Designing an antibody against a 2Fe-2S ferredoxin

A phenylalanine set in a loop of glycines and cysteines is the most distinctive residue of this site on the target, a 2Fe-2S ferredoxin from Alphaproteobacteria. The binder is an antibody Fv with a heavy chain (HC) and a light chain (LC). Every structure is modelled, and every effect on binding comes from a computed score rather than an experiment.

Target: MVLVSYVADNGTVHEVAASVGISLMEAAAMNDVPGIEGDCGGFCACGTCHCYVDESDAAILPDMHELERATLDFAYDVTERSRLACQIPITEQMDGIRVRLPARQY

Starting design: VH: QVQLQESGPGLVKPSETLSLTCAVSGYSISSFYTLGWIRQPPGKGLEWIGSIYFKEVTVYNPSLKSRVTISVDTSKNQFSLKLSSVTAADTAVYYCAGGPLRSGMFDNWGQGTLVTVSS VL: QSVLTQPPSVSAAPGQKVTISCSGSSSNTGISGVSWYQQLPGTAPKKLIYDNSKRPSGIPDRFSGSKSGTSATLGITGLQTGDEADYYCGTVGFYFIMVFGGGTKLEIK

Numbering is sequential along each chain, and residues without HC or LC belong to the target. Each round mutates the reference, the best design so far.

1. LC F96T replaces a CDR-L3 ring that lies against His65, Leu67, Glu68 and Gln87. The variant scores far below the starting design and is dropped. It cannot be placed reliably on the target; threonine is probably too small to span this patch.

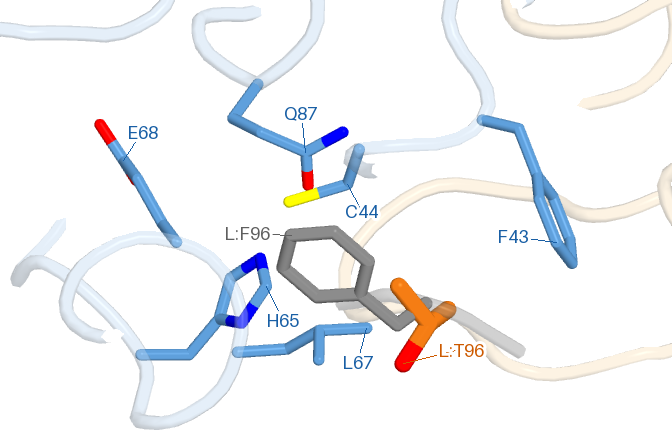
LC F96T near His65, Leu67 and Gln87, with the old side chain gray, the new one orange and target residues blue. Dashes in these pictures mark polar contacts in a single prediction; the text counts only contacts that most of the models share.

2. LC G30V alters a CDR-L1 glycine that grazes Ser23 and Glu26. The mutation is predicted to be harmless but is not kept. Valine reaches Ile22, a gain perhaps offset as LC Asp51 loses its Cys40 contact and its hydrogen bond to the Gly41 backbone.

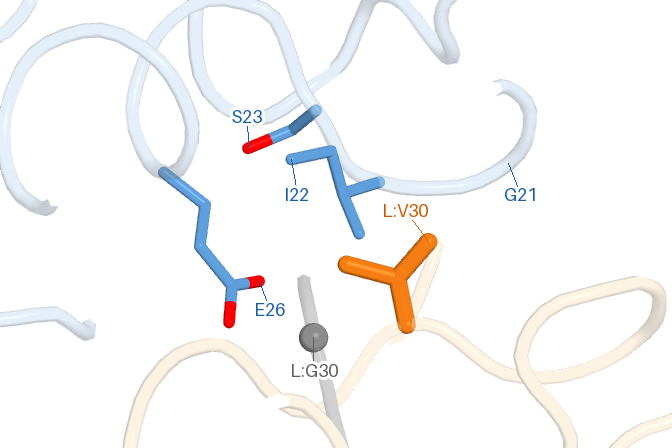
LC G30V near Ile22, Ser23 and Glu26, with the old binder laid onto the new pose.

3. HC V57I changes a CDR-H2 valine touching Glu66, and LC T29S a CDR-L1 threonine with no stable contact. The pair scores above the reference and replaces it. Isoleucine adds Leu67 and serine meets Ile22, although the salt bridge from HC Lys55 to Asp73 disappears. Extra packing may explain the gain, but neither mutation is tested alone.

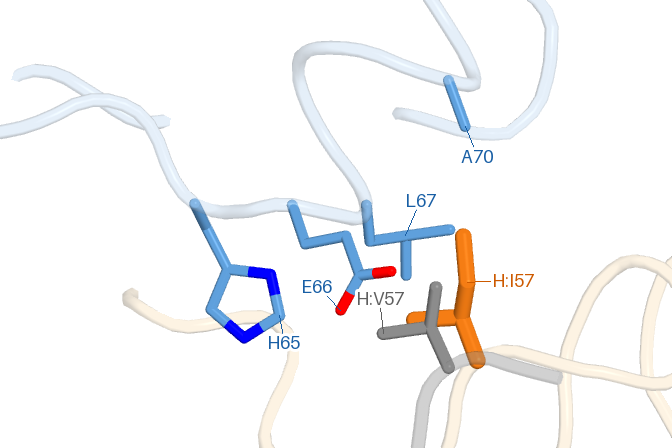
HC V57I beside Glu66 and Leu67.

4. HC Y33W in CDR-H1 comes with LC G30Y, S32E and Y95R. Beforehand, HC Tyr33 touches Phe43 and Ala45, LC Gly30 and LC Ser32 skim the surface around Glu26, and the LC Tyr95 backbone bonds to Gln87. Superior by the score, the set becomes the reference. LC Glu32 hydrogen-bonds to Ser23 and meets Cys86, despite the like charge of nearby Glu26. LC Arg95 keeps the Gln87 bond, rests on His65 and bonds to the Asp63 backbone. The tryptophan keeps the same partners, the new tyrosine has no stable contact here, and the HC Lys55 salt bridge returns. The added polar links plausibly help, though credit belongs to the set.

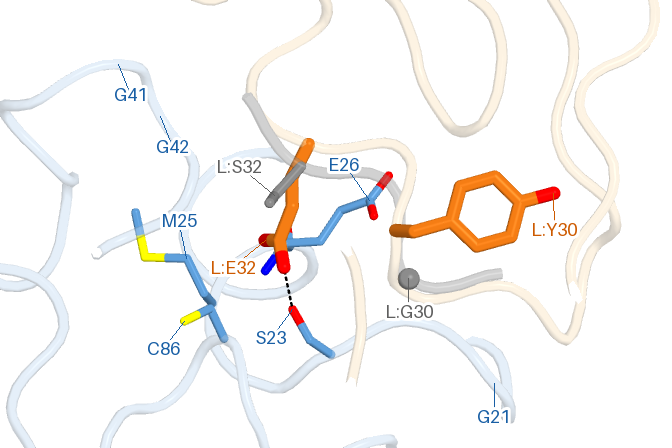
LC S32E and G30Y near Ser23, Glu26 and Cys86.

5. LC E32F exchanges the CDR-L1 glutamate contacting Ser23 and Cys86 for a ring. This is predicted to be harmful, so glutamate stays. Phenylalanine lies on Gly41 instead, suggesting that the lost hydrogen bond and packing outweigh any relief of repulsion from Glu26.

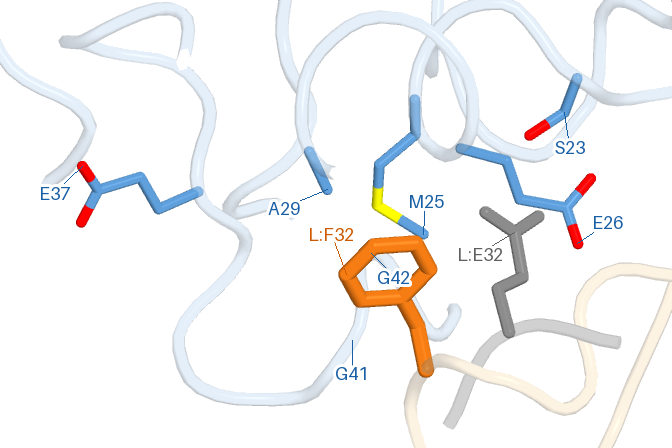
LC E32F near Ser23, Glu26 and Gly41.

6. HC Y53I, I57Q and R102E accompany LC R95I. The old CDR-H2 pair covers Leu67 and Glu66, HC Arg102 in CDR-H3 touches Cys40, and LC Arg95 engages Asp63, His65 and Gln87. The combination is far inferior by the score and is discarded. No dependable pose emerges, so weakened packing around Leu67 and His65 is only a possible cause.

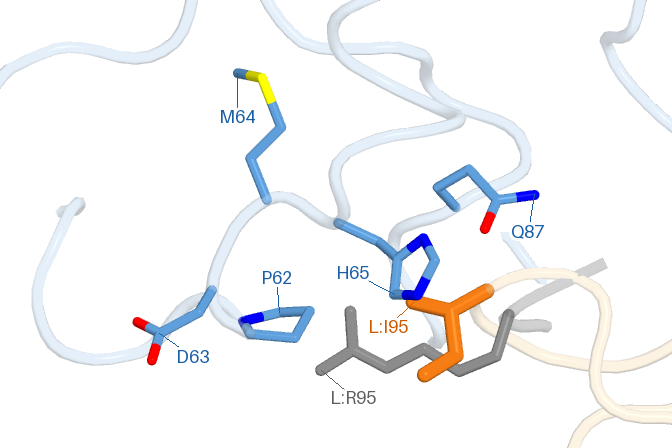
LC R95I near Asp63, His65 and Gln87.

7. HC W33V, at a ring touching Phe43 and Ala45, joins LC E32F, R95Y and F96G, whose old side chains reach Ser23, Asp63 and the His65 patch respectively. The variant scores far below the reference, which stands. The pose shifts, valine only brushes Ala45, glycine hardly reaches Leu67, and LC Gly93 loses its bond to Gln87. Removing the LC Phe96 ring probably contributes, as round 1 suggests.

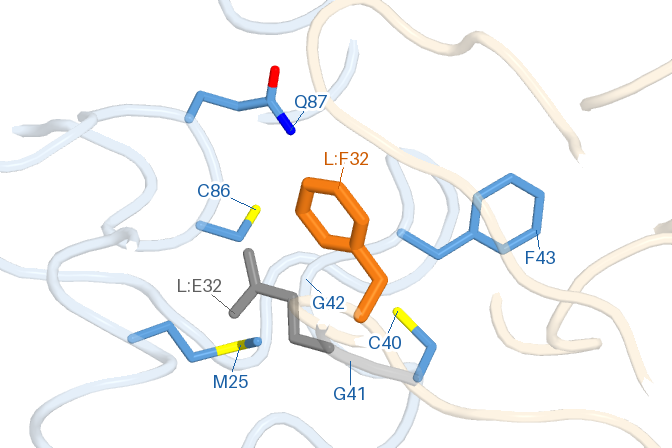
LC E32F near Gly41, Gly42 and Cys86.

8. HC W33Y is combined with LC I31F, E32I and R95Y. LC Ile31 in CDR-L1 grazes Glu26, and the others start with the contacts just described. Predicted to be harmful, the set is rejected. HC Tyr33 retains Phe43 and Ala45, the LC Phe31 backbone bonds to Glu26, and LC Ile32 lies along Gly42 to Cys44 and on Cys86. These contacts apparently cannot repay the lost hydrogen bonds to Ser23 and Asp63 and the lost Asp73 salt bridge.

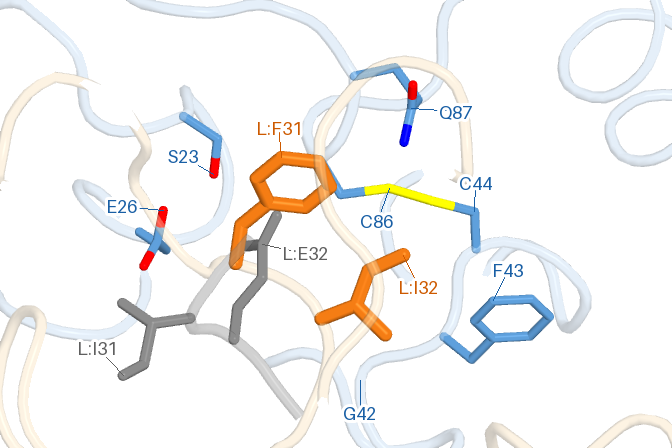
LC E32I and I31F near Glu26, Phe43 and Cys86, with the old binder laid onto the new pose.

9. HC T34G removes a CDR-H1 side chain with no stable target contact. It is predicted to be helpful and is carried forward. Glycine makes no contact either, but HC Phe32 gains Phe74 and LC Gly33 forms a backbone hydrogen bond with Gly41, while HC Trp33 leaves Phe43 and Ala45. The effect seems indirect, with glycine perhaps letting the loops settle differently.

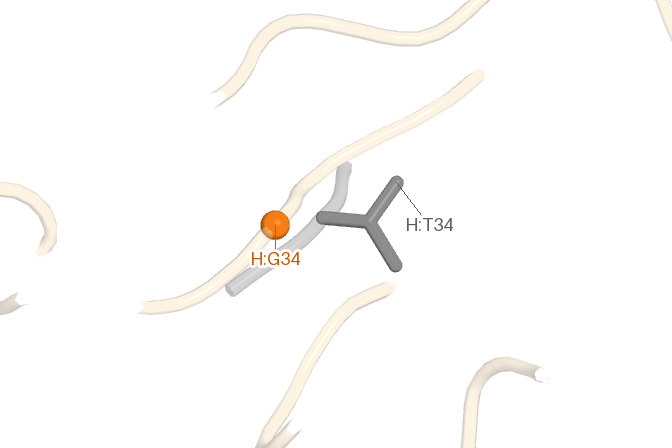
HC T34G, with no target residue close enough to draw.

10. HC Y53W, I57N and V59S come with LC F94I. Between them, the old CDR-H2 residues touch Phe43, Glu66, Leu67 and, faintly, His65; LC Phe94 covers Pro62, Gln87 and Pro89. The result is predicted to be very harmful and is set aside. Without a trustworthy pose the cause is uncertain, although two contacting rings have been reshaped at once.

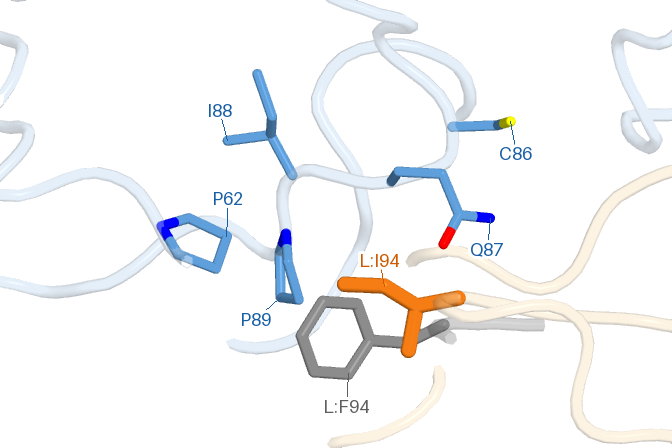
LC F94I near Pro62, Gln87 and Pro89, with the variant laid onto the earlier pose.

11. HC R102Q changes an arginine skimming Asp39 to Gly41, and LC D51K a CDR-L2 aspartate bonded to the Gly41 backbone. The pair scores about level with the reference and is not adopted. Glutamine grazes Ala45, while lysine bonds to the Asp39 backbone and touches Cys40. Trading one backbone partner for another may explain why the charge reversal is tolerated.

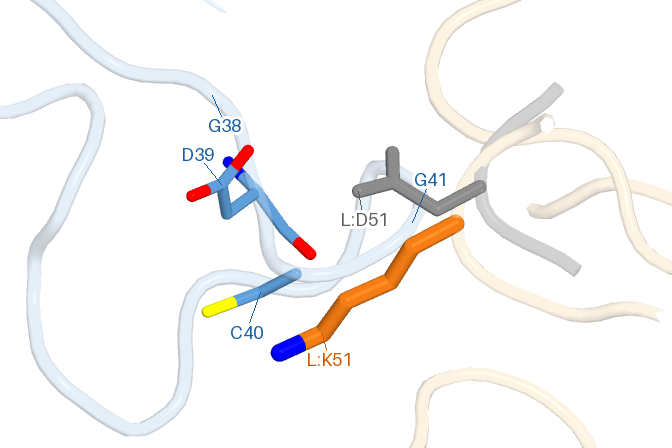
LC D51K beside Asp39, Cys40 and Gly41.

12. LC R95H shortens the CDR-L3 residue engaging Asp63, His65 and Gln87. Histidine is inferior by the score, and arginine remains. Only the backbone bond to Gln87 survives, and neighbouring LC Phe94 loses Pro62. Arginine's reach therefore seems to matter.

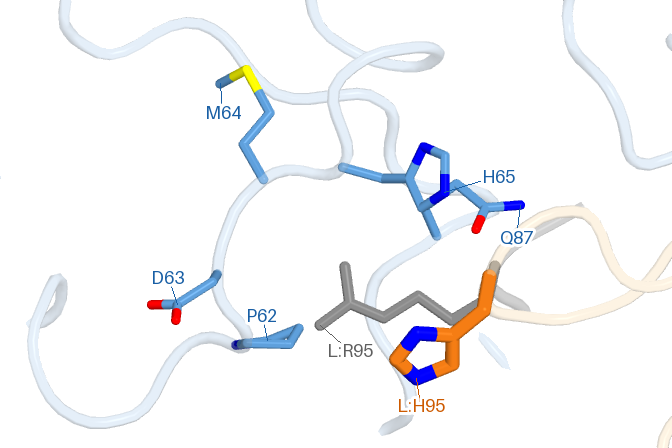
LC R95H near Asp63, His65 and Gln87.

13. HC S103H enlarges a CDR-H3 residue without a stable partner. The change is predicted to be harmless, and the reference holds. Histidine also finds no partner, which probably explains the tie, although the bond from LC Gly33 to Gly41 is lost.

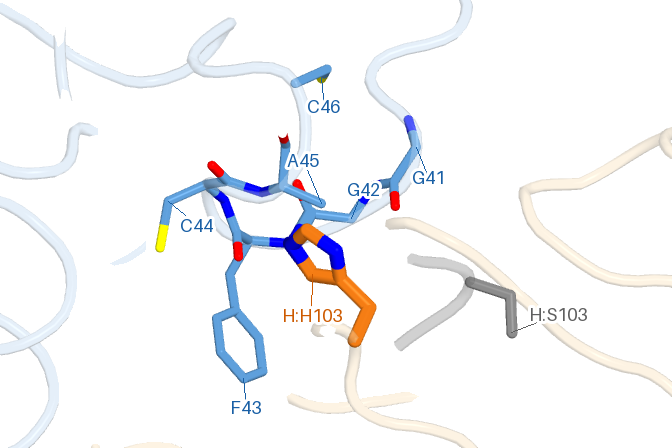
HC S103H near Phe43 and Ala45, with the old binder laid onto the new pose.

14. HC G104S alters a CDR-H3 glycine brushing Cys40 and Phe43, while LC D51T replaces the aspartate bonded to Gly41. Together they score below the reference and are dropped. Threonine keeps that bond and serine has no stable contact. Some contacts form elsewhere, but HC Phe32 loses Phe74, HC Tyr53 loses Phe43 and HC Leu101 loses Ala45, possibly a poor exchange.

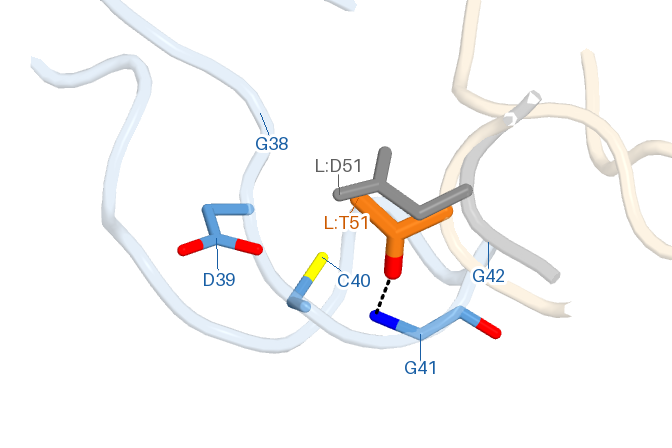
LC D51T near Asp39, Gly41 and Gly42.

15. LC D51T now replaces that Gly41-bonded aspartate on its own. It scores about the same as the reference, which is retained. Threonine bonds to the Asp39 backbone instead. This points to HC G104S, alone or in combination, as the liability in round 14.

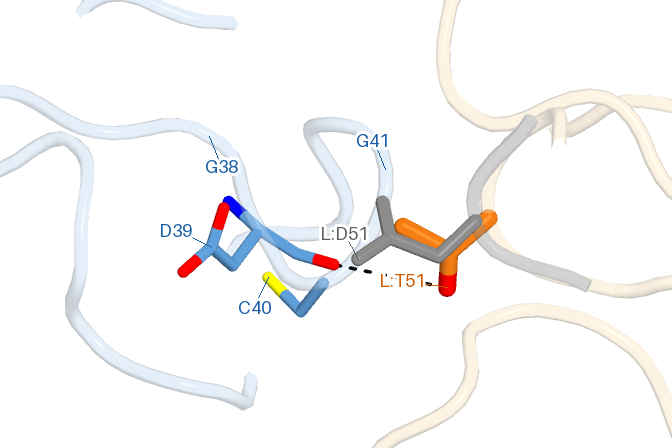
LC D51T beside Asp39, Cys40 and Gly41.

16. HC L101P changes a CDR-H3 leucine resting on Ala45. Proline is predicted to be harmless but is not taken up. It touches Phe43 instead, apparently swapping one nonpolar contact for a comparable one.

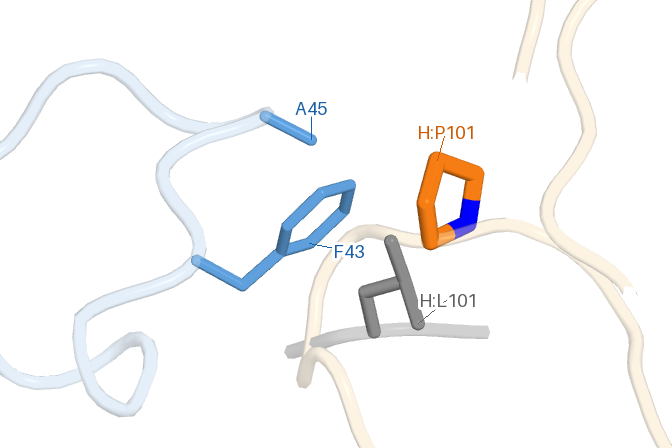
HC L101P beside Phe43 and Ala45.

The best design is that of round 9, carrying HC Y33W, T34G and V57I with LC T29S, G30Y, S32E and Y95R. It scores far above the start, and its interface is predicted with confidence. In this model, LC Tyr30 touches Ser23 and Pro89 and bonds to the Cys86 backbone, while framework residue LC Lys67 forms a salt bridge with Glu26.

Final design: VH: QVQLQESGPGLVKPSETLSLTCAVSGYSISSFWGLGWIRQPPGKGLEWIGSIYFKEITVYNPSLKSRVTISVDTSKNQFSLKLSSVTAADTAVYYCAGGPLRSGMFDNWGQGTLVTVSS VL: QSVLTQPPSVSAAPGQKVTISCSGSSSNSYIEGVSWYQQLPGTAPKKLIYDNSKRPSGIPDRFSGSKSGTSATLGITGLQTGDEADYYCGTVGFRFIMVFGGGTKLEIK

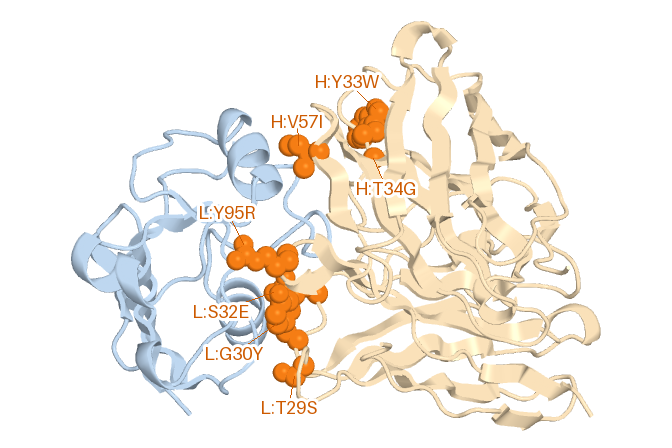
The final complex, with the target pale blue, the binder pale orange and side chains that differ from the start as orange spheres.

For this target, the predictions favor aromatic packing supported by hydrogen bonds. LC Phe96 covers Phe43, His65, Leu67, Glu68 and Gln87, and LC Phe94 lies against Pro62 and Pro89. HC Tyr53, HC Phe54 and HC Ile57 supply nonpolar surface to the Leu67 helix, though their individual roles are untested. Single mutations support a large ring at LC 96, a long hydrogen-bond donor at LC 95, a polar partner for Ser23 at LC 32 and glycine at HC 34. LC 51, HC 101 and HC 103 appear more tolerant. The predictions disfavor shrinking LC 96, shortening LC 95, making LC 32 hydrophobic and, less certainly, adding a side chain at HC 104.